Q: The target is a DUF655 domain-containing protein from Archaea: MSKDRDRRDNNKYRRKTDRFDKRRDHKSYSHKKFEEYVIVLDYLPRGHVESRSRSFKTEPIIQSVGTNYFTLLELVPRKSYKSKIKVKDKLYIGPETRETVDHIKGRISYDELTANAKFELEDTIKKVIKENEDRFVEFFNNARPITTRMHQLELFPGVGKKIMWEILNARKKAKFESFKDISKRVSKVPEPESMILKRIISELQGDDKYYIFIRLPHEK

The starting minibinder is: QKLTEKEKKIAALARFAKDYLPIFNKGGFFFNGEENEEDEDEEKKEFIKEFFQELFEQFQRILRQ

Folding the sequences together gives this model.
């Protein structure tokens, strides 16, 4: 008997393996495991207020959110771009040559964001969801149980067992093709984009037991 | 000229890997799980393994150009 049966009592391991195995079964590795692009939430050309000094060596800080996994990152721009960084800019941080970003300073928590960055975050995530509709519709088509009593769909606000089954039954008849298709075929889910947004924001704030959209939950 | 191009791509890949090492050392690494130290270590190891497997594939792709 394979070792997979030995993991049936640990729902965490079985769910993790099931989720990753499903993505890998296509033998297509076009999906990245890391952030490649960020959106600028705030720009601190002289660094954080508490770290500012009369020293001319204070480095600029970009606060940003990754578009693949919503990782909150502080970046340092190249010197030639120091005066060119704007809120809402999309910056490349992937493995190819990077024009704007010198390096990633590190990962930060939601509470380490400035007030301006927190204000910008919601609209930024909204835009990411809208621009990546197929990816998020795919989540509704592929969502799985977490435990024998909890389903990934139930992590959305306002979605209990009844609405969960309505979603599952609808997708069984035909895959969802768009957000509009979801809302048309599942009347109790009128705004799937808003539902996704609220879930991502909740996950970034770090109080959830389960995570479905962010990959590297921050530490507080 | 060709080697210079490859050298630039390899340097960019190395910088990317260097940037990600501190990110892996932060806590809060696991998904949808019970929060014990053994499970966190295993999920962290798998993620790091997949990350370096992707880096290795990109490195090989550069060398074949």
């Amino acid at each position: 008997m394979s070792k997979d049966r030995d993991r049936r009592d640990n729902n965490k391991y079985r769910r993790k393996t099931d989720r990753f195995d499903k993505r890998r079964d296509h033998k297509s590795y076009s999906h990245k495991k890391f952030e490649e692009y960020v959106i600028v939430l705030d720009y601190l050309p002289r660094g954080h207020v508490e770290s500012r000094s009369r020293s001319f060596k204070t480095e600029p800080i970009i606060q940003s959110v990754g578009t693949n996994y919503f990782t909150l990152l502080e970046l340092v721009p190249r010197k030639s771009y120091k005066s060119k960084i704007k809120v809402k800019d999309k910056l490349y941080i992937g493995p190819e040559t990077r024009e704007t970003v010198d390096h990633i300073k590190g990962r930060i928590s939601y509470d380490e964001l400035t007030a301006n960055a927190k204000f910008e975050l919601e609209d930024t995530i909204k835009k990411v969801i809208k621009e990546n509709e197929d990816r998020f519709v795919e989540f509704f088509n592929n969502a799985r149980p977490i435990t024998t009593r909890m389903h990934q769909l139930e992590l959305f606000p306002g979605v209990g067992k009844k609405i969960m089954w309505e979603i599952l039954n609808a997708r069984k008849k035909a895959k969802f093709e768009s957000f509009k298709d979801i809302s048309k075929r599942v009347s109790k889910v009128p705004e799937p984009e808003s539902m996704i947004l609220k879930r991502i924001i909740s996950e970034l704030q770090g109080d959830d037991k389960y995570y479905i959209f962010i990959r590297l939950p921050h530490e507080k | 000229q060709k080697l210079t191009e490859k050298e630039k791509k390899i340097a960019a890949l190395a910088r990317f890997a260097k940037d990600y090492l501190p990110i892996f050392n932060k806590g809060g690494f696991f998904f949808n799980g019970e929060e014990n130290e053994e499970d966190e270590d295993e999920e962290k190891k798998e993620f790091i393994k997949e990350f370096f497997q992707e880096l290795f594939e990109q490195f090989q792709r550069i060398l074949r150009q």

A: Every structure and binding outcome here comes from computation, not measurement.

Q: Does glutamine in place of the binder's Glu50 improve affinity for the target?

A: No, predicted affinity is steady. Glu50, in the second helix, forms salt bridges with target Lys33 and Arg215. Neutral glutamine gives up both but hydrogen-bonds to Lys33, which may compensate. The starting design remains the incumbent, the best so far.

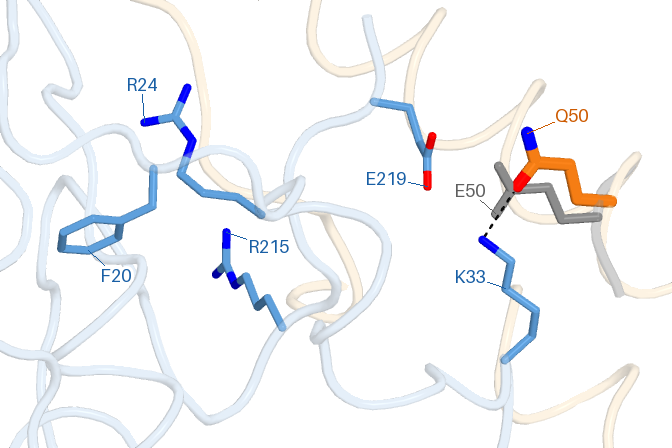
Glutamine (orange) in place of binder Glu50 (gray), with target residues including Lys33 and Arg215 in blue. In every panel, a dashed line is a polar contact in that particular model; a bond that most other predictions lack is treated as absent in the text.

Q: With lysine in place of Asn32 and tyrosine in place of Glu54, would the complex be more or less stable?

A: More stable, by prediction. Position 54, in the second helix, trades a salt bridge to target Lys32 for broader packing across Lys33, Phe34 and Pro95, plus a hydrogen bond to Glu36. An aromatic ring plausibly suits that patch. The new loop lysine also reaches target Glu219, where asparagine had no lasting contact, so the credit cannot be divided. Both substitutions carry forward.

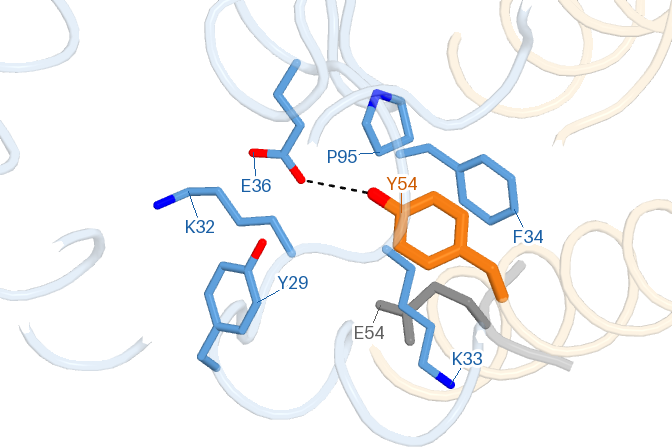
Tyrosine in place of binder Glu54, near target Lys33, Phe34, Glu36 and Pro95.

Q: Is asparagine in place of Ala12, with tyrosine in place of Gly28, predicted to strengthen or weaken binding?

A: To weaken it, so neither stays. Asn12, in the first helix, adds a hydrogen bond to target Thr97. In the loop, Gly28's backbone hydrogen bond with target Pro217 gives way to tyrosine resting against that proline. The loop may need glycine's flexibility, though either substitution could be responsible.

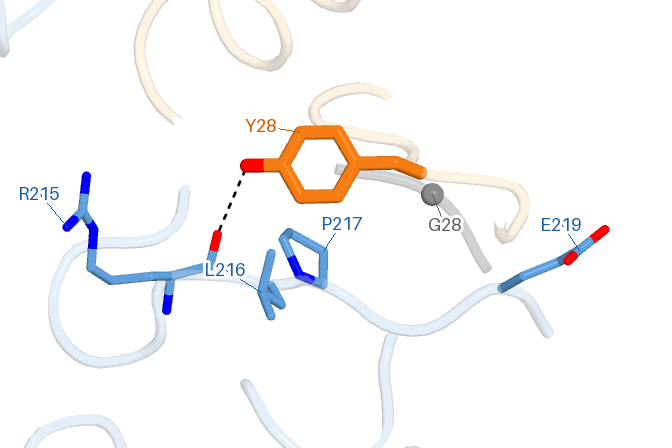
Tyrosine in place of binder Gly28, near target Leu216 and Pro217.

Q: Is a mutant with tyrosine in place of Lys26 and isoleucine in place of both Gly27 and Phe29 tighter or looser than the incumbent?

A: Looser, as modelled, and it is set aside. Lys26, near the first helix's end, hydrogen-bonds with target Arg107 and pairs with Glu112, while the binder's Phe29 lies against target Leu216. The mutant sits differently on the target, and none of its new residues holds a contact.

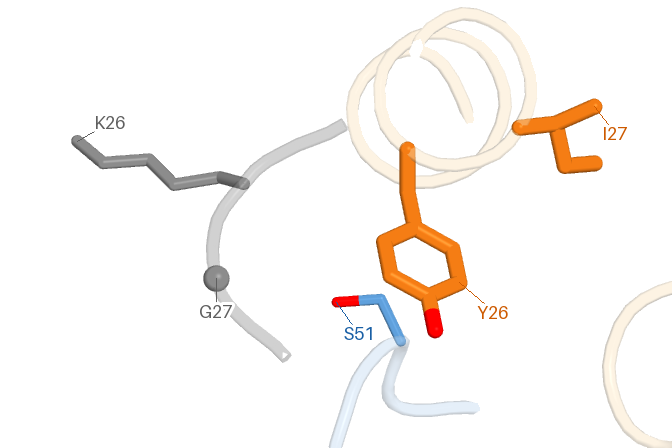
Tyrosine and isoleucine in place of binder Lys26 and Gly27, near target Ser51, with the old binder overlaid on the new pose.

Q: I need a binder at least as good as the incumbent. Does alanine in place of Asp19 clear that bar?

A: No, it is predicted to fall far short. Asp19, in the first helix, forms a salt bridge with target Arg98, nestles against His103 and Ile104, and hydrogen-bonds to the Ile104 backbone. A methyl group can make neither polar interaction, which may be why the mutant cannot be placed reliably on the target. Asp19 stays.

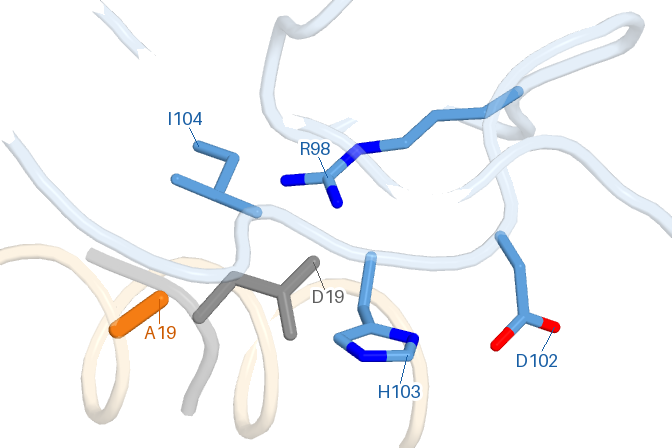
Alanine in place of binder Asp19, near target Arg98, His103 and Ile104.

Q: Does arginine in place of Gln58 improve affinity?

A: No, computed affinity holds steady, so Gln58 stays. This second-helix position keeps touching target Pro95 and gains a salt bridge with Glu96, but binder Phe16 loses target Ile93. The effects may cancel.

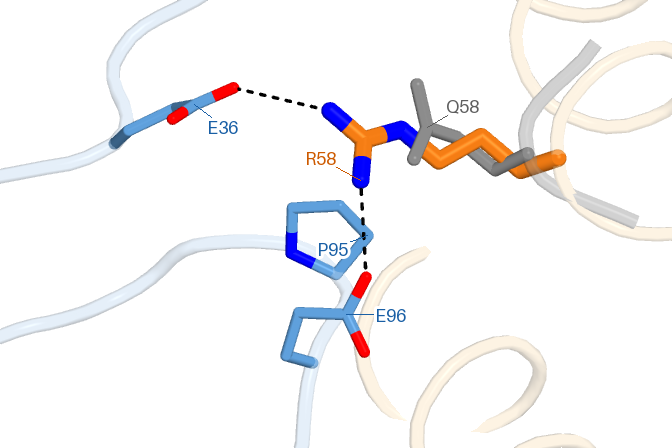
Arginine in place of binder Gln58, near target Pro95 and Glu96.

Q: Would glutamine in place of Tyr20, lysine in place of Pro22 and isoleucine in place of Phe31 make the complex more or less stable?

A: More stable in the prediction, making this the incumbent. Gln20 keeps tyrosine's contact with target Phe34 but loses its hydrogen bond to the Glu35 backbone. Lys22 hydrogen-bonds to the backbone of target Ile104, whereas proline had no regular partner. Loop position 31 stays off the target. Removing a proline may also steady the first helix, but no substitution is isolated here.

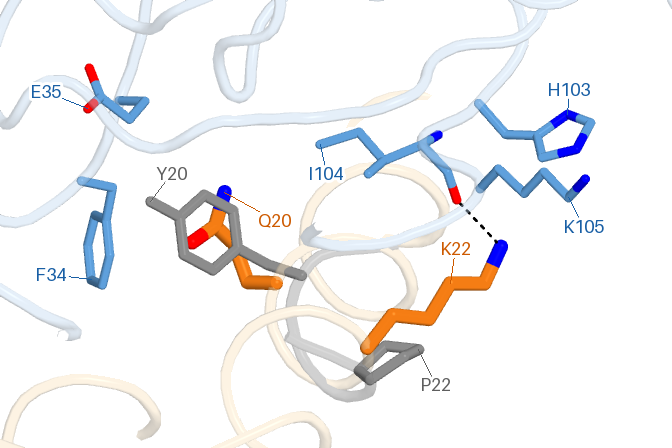
Glutamine and lysine in place of binder Tyr20 and Pro22, near target Phe34, Glu35 and Ile104.

Q: Is glutamate in place of Gly27 predicted to strengthen or weaken binding?

A: To strengthen it, and it is kept. Glycine, at the first helix's end, only grazes target Arg107. Glutamate forms a salt bridge with that arginine and also lies against Arg215, so an acid seems to suit this basic patch. The binder shifts, with its Lys26 and Ile31 engaging target His218 and its Phe29 leaving target Leu216.

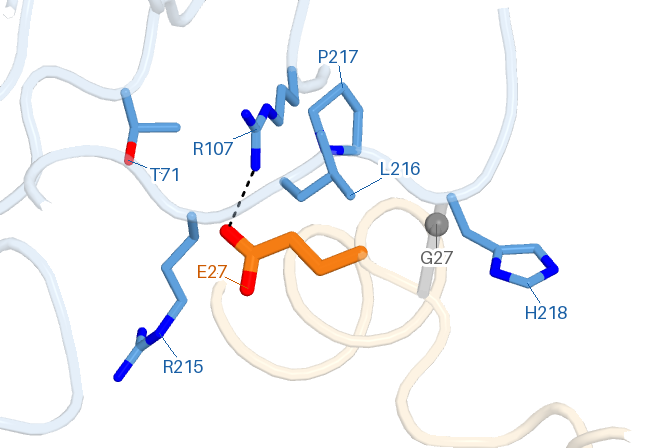
Glutamate in place of binder Gly27, near target Arg107, Arg215 and His218.

Q: Does glutamine in place of Lys26 give a tighter or looser binder than the incumbent?

A: Tighter, as computed, so it carries forward. Glutamine preserves the contact with target Arg107 and the backbone hydrogen bond with His218, while adding packing against Gly106 and a hydrogen bond to Arg107's backbone. Shedding a positive charge beside an arginine may help too.

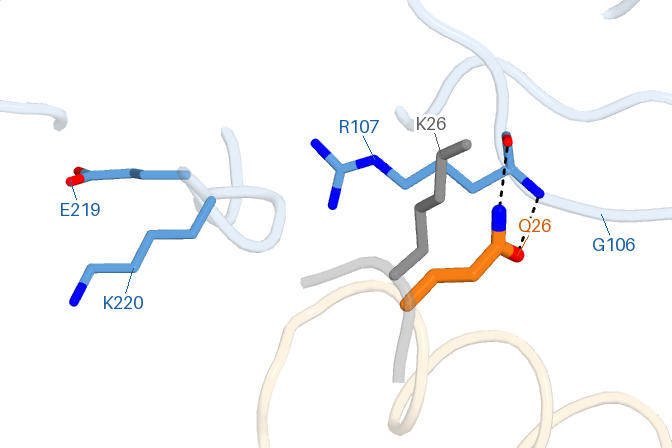
Glutamine in place of binder Lys26, near target Gly106 and Arg107.

Q: Does isoleucine in place of both Phe24 and Glu43 at least match the incumbent?

A: No, it is expected to fall short, and is dropped. Phe24, in the first helix, brushes target Lys33 and Arg215, which isoleucine does not. Position 43, in the second, gains a contact with target Arg19. As the binder shifts, its Glu27 loses a salt bridge to target Arg215, a possible reason for the decline.

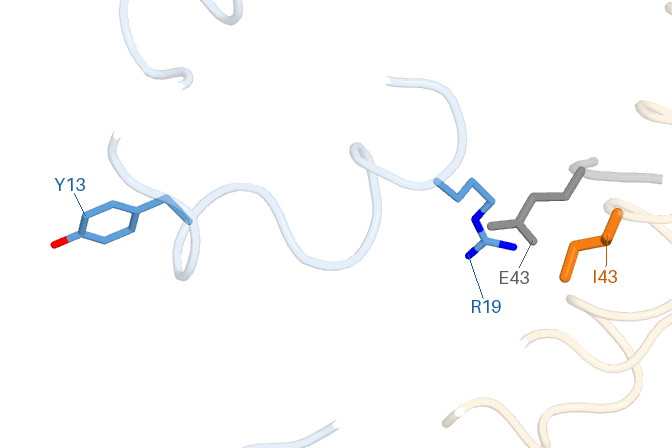
Isoleucine in place of binder Glu43, near target Tyr13 and Arg19.

Q: Does affinity improve with glutamine in place of Arg15, valine in place of Gly28 and isoleucine in place of Glu35?

A: No, predicted affinity drops sharply, and the incumbent stands. Arg15, in the first helix, touches target His103. In the binder's loop, Gly28 skims target His218 and position 35 has no lasting contact. The mutant has no trustworthy bound arrangement, so contacts cannot assign the blame.

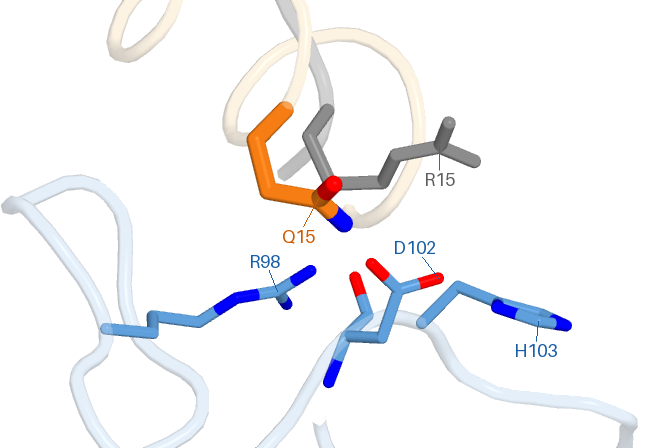
Glutamine in place of binder Arg15, overlaid on the earlier pose near target Arg98 and His103.

Q: With only valine in place of Gly28, would the complex be more or less stable?

A: Less stable, as modelled, though the loss is smaller than the triple mutant's. Valine gains packing and a backbone hydrogen bond with target Leu216, but binder Gln26, Glu27 and Ile31 lose packing against target Gly106, Arg107 and His218, respectively. A bulky side chain here seems to displace its neighbours. Gly28 stays.

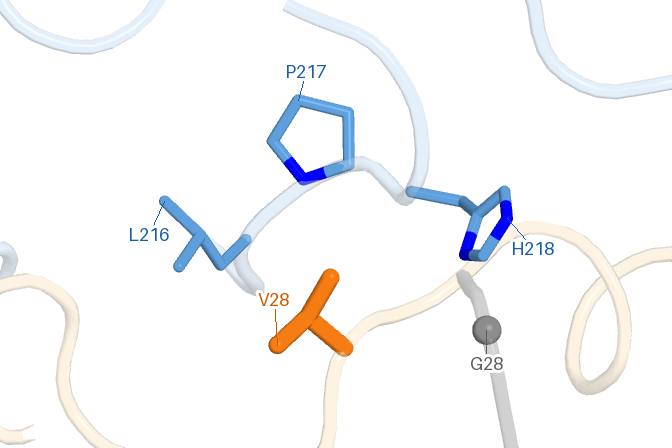
Valine in place of binder Gly28, near target Leu216 and His218, with the old binder overlaid on the new pose.

Q: Is glutamine in place of Arg15, alone, predicted to strengthen or weaken binding?

A: Neither; predicted binding stays about the same. Glutamine still touches target His103 and removes a like charge near Arg98, suggesting that repulsion costs little. Arg15 remains.

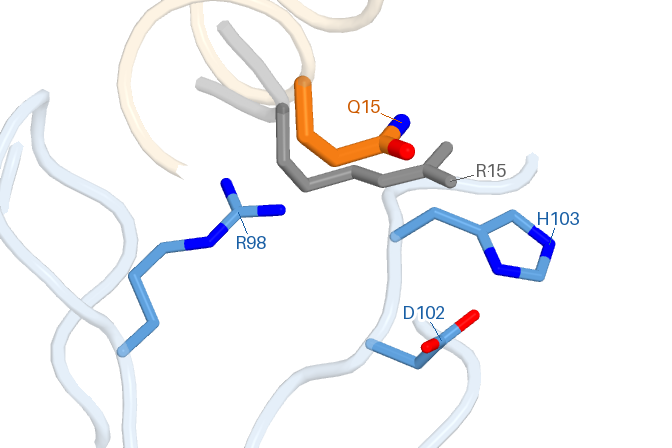
Glutamine in place of binder Arg15, near target Arg98 and His103.

Q: Is the binder tighter or looser with leucine in place of Phe30 and asparagine in place of Arg64?

A: Neither; computed affinity matches the incumbent, which stays. These positions, in the loop and second helix respectively, make no consistent target contact before or after.

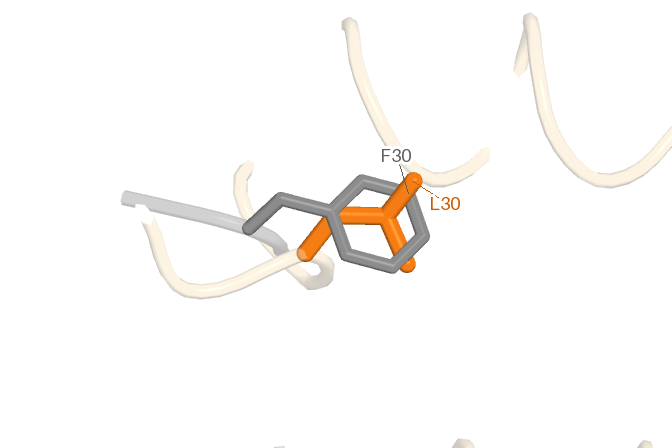
Leucine in place of binder Phe30, with no target residue close enough to draw.

Q: Is leucine in place of Asp19 at least as good as the incumbent?

A: No, it falls far short in the prediction, and is discarded. No dependable placement on the target emerges. Leucine offers bulk but, like alanine, cannot pair with target Arg98 or hydrogen-bond to Ile104 through its side chain, pointing to aspartate's polar interactions as what matters.

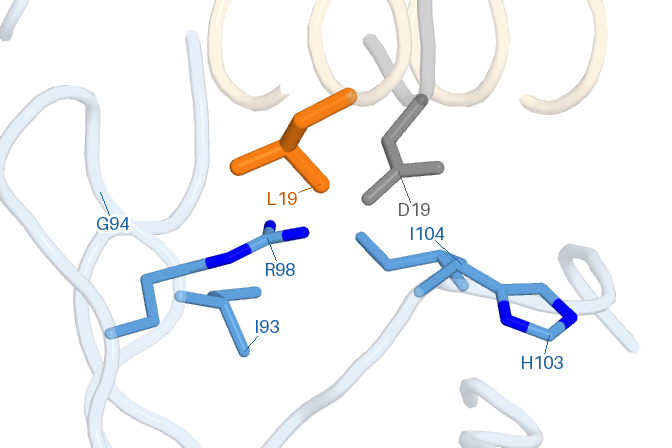
Leucine in place of binder Asp19, overlaid on the earlier pose near target Arg98, His103 and Ile104.

Q: Does lysine in place of Gln53, with asparagine in place of Arg64, improve affinity?

A: No, predicted affinity is steady, and neither is kept. Both second-helix positions remain off the target. Binder Glu50 loses its salt bridge with target Lys33 at no apparent cost.

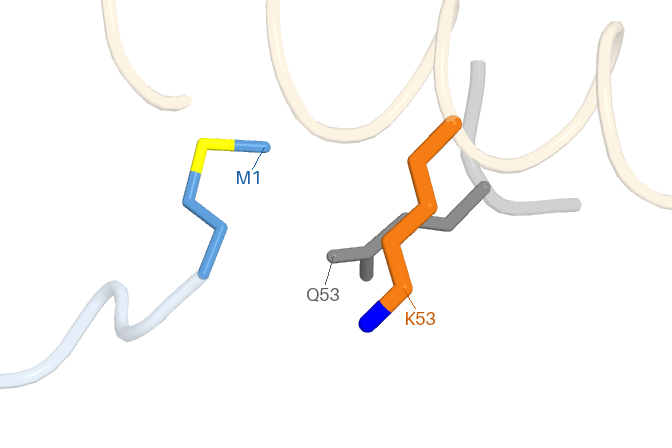
Lysine in place of binder Gln53, near target Met1.

Q: Which design is best overall?

A: The one carrying Gln20, Lys22, Gln26, Glu27, Ile31, Lys32 and Tyr54. It has a confidently modelled interface and is predicted to bind far better than the start: QKLTEKEKKIAALARFAKDQLKIFNQEGFFIKGEENEEDEDEEKKEFIKEFFQYLFEQFQRILRQ

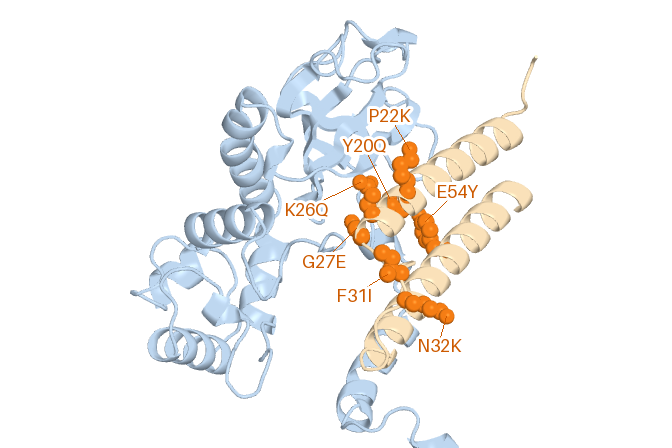
The final complex, with the target pale blue, the binder pale orange and the substituted side chains as orange spheres.

Q: What does this target want from a binder?

A: The predictions favor aspartate at binder position 19, facing target Arg98 and the Ile104 backbone. They favor neutral, hydrogen-bonding glutamine at 26 and acidic glutamate at 27, both by target Arg107, followed by glycine at 28. The binder's aromatic Phe16, Phe51 and Tyr54 cover the target's Phe34 and Pro95 patch, and its Lys22 bonds to the target backbone, though Tyr54 and Lys22 are supported only in combinations.

They disfavor nonpolar residues at 19, bulk at 28, and hydrophobic replacement of 26, 27 and 29 together. Changing the charge at 15, 50, 53, 58 or 64 makes little predicted difference.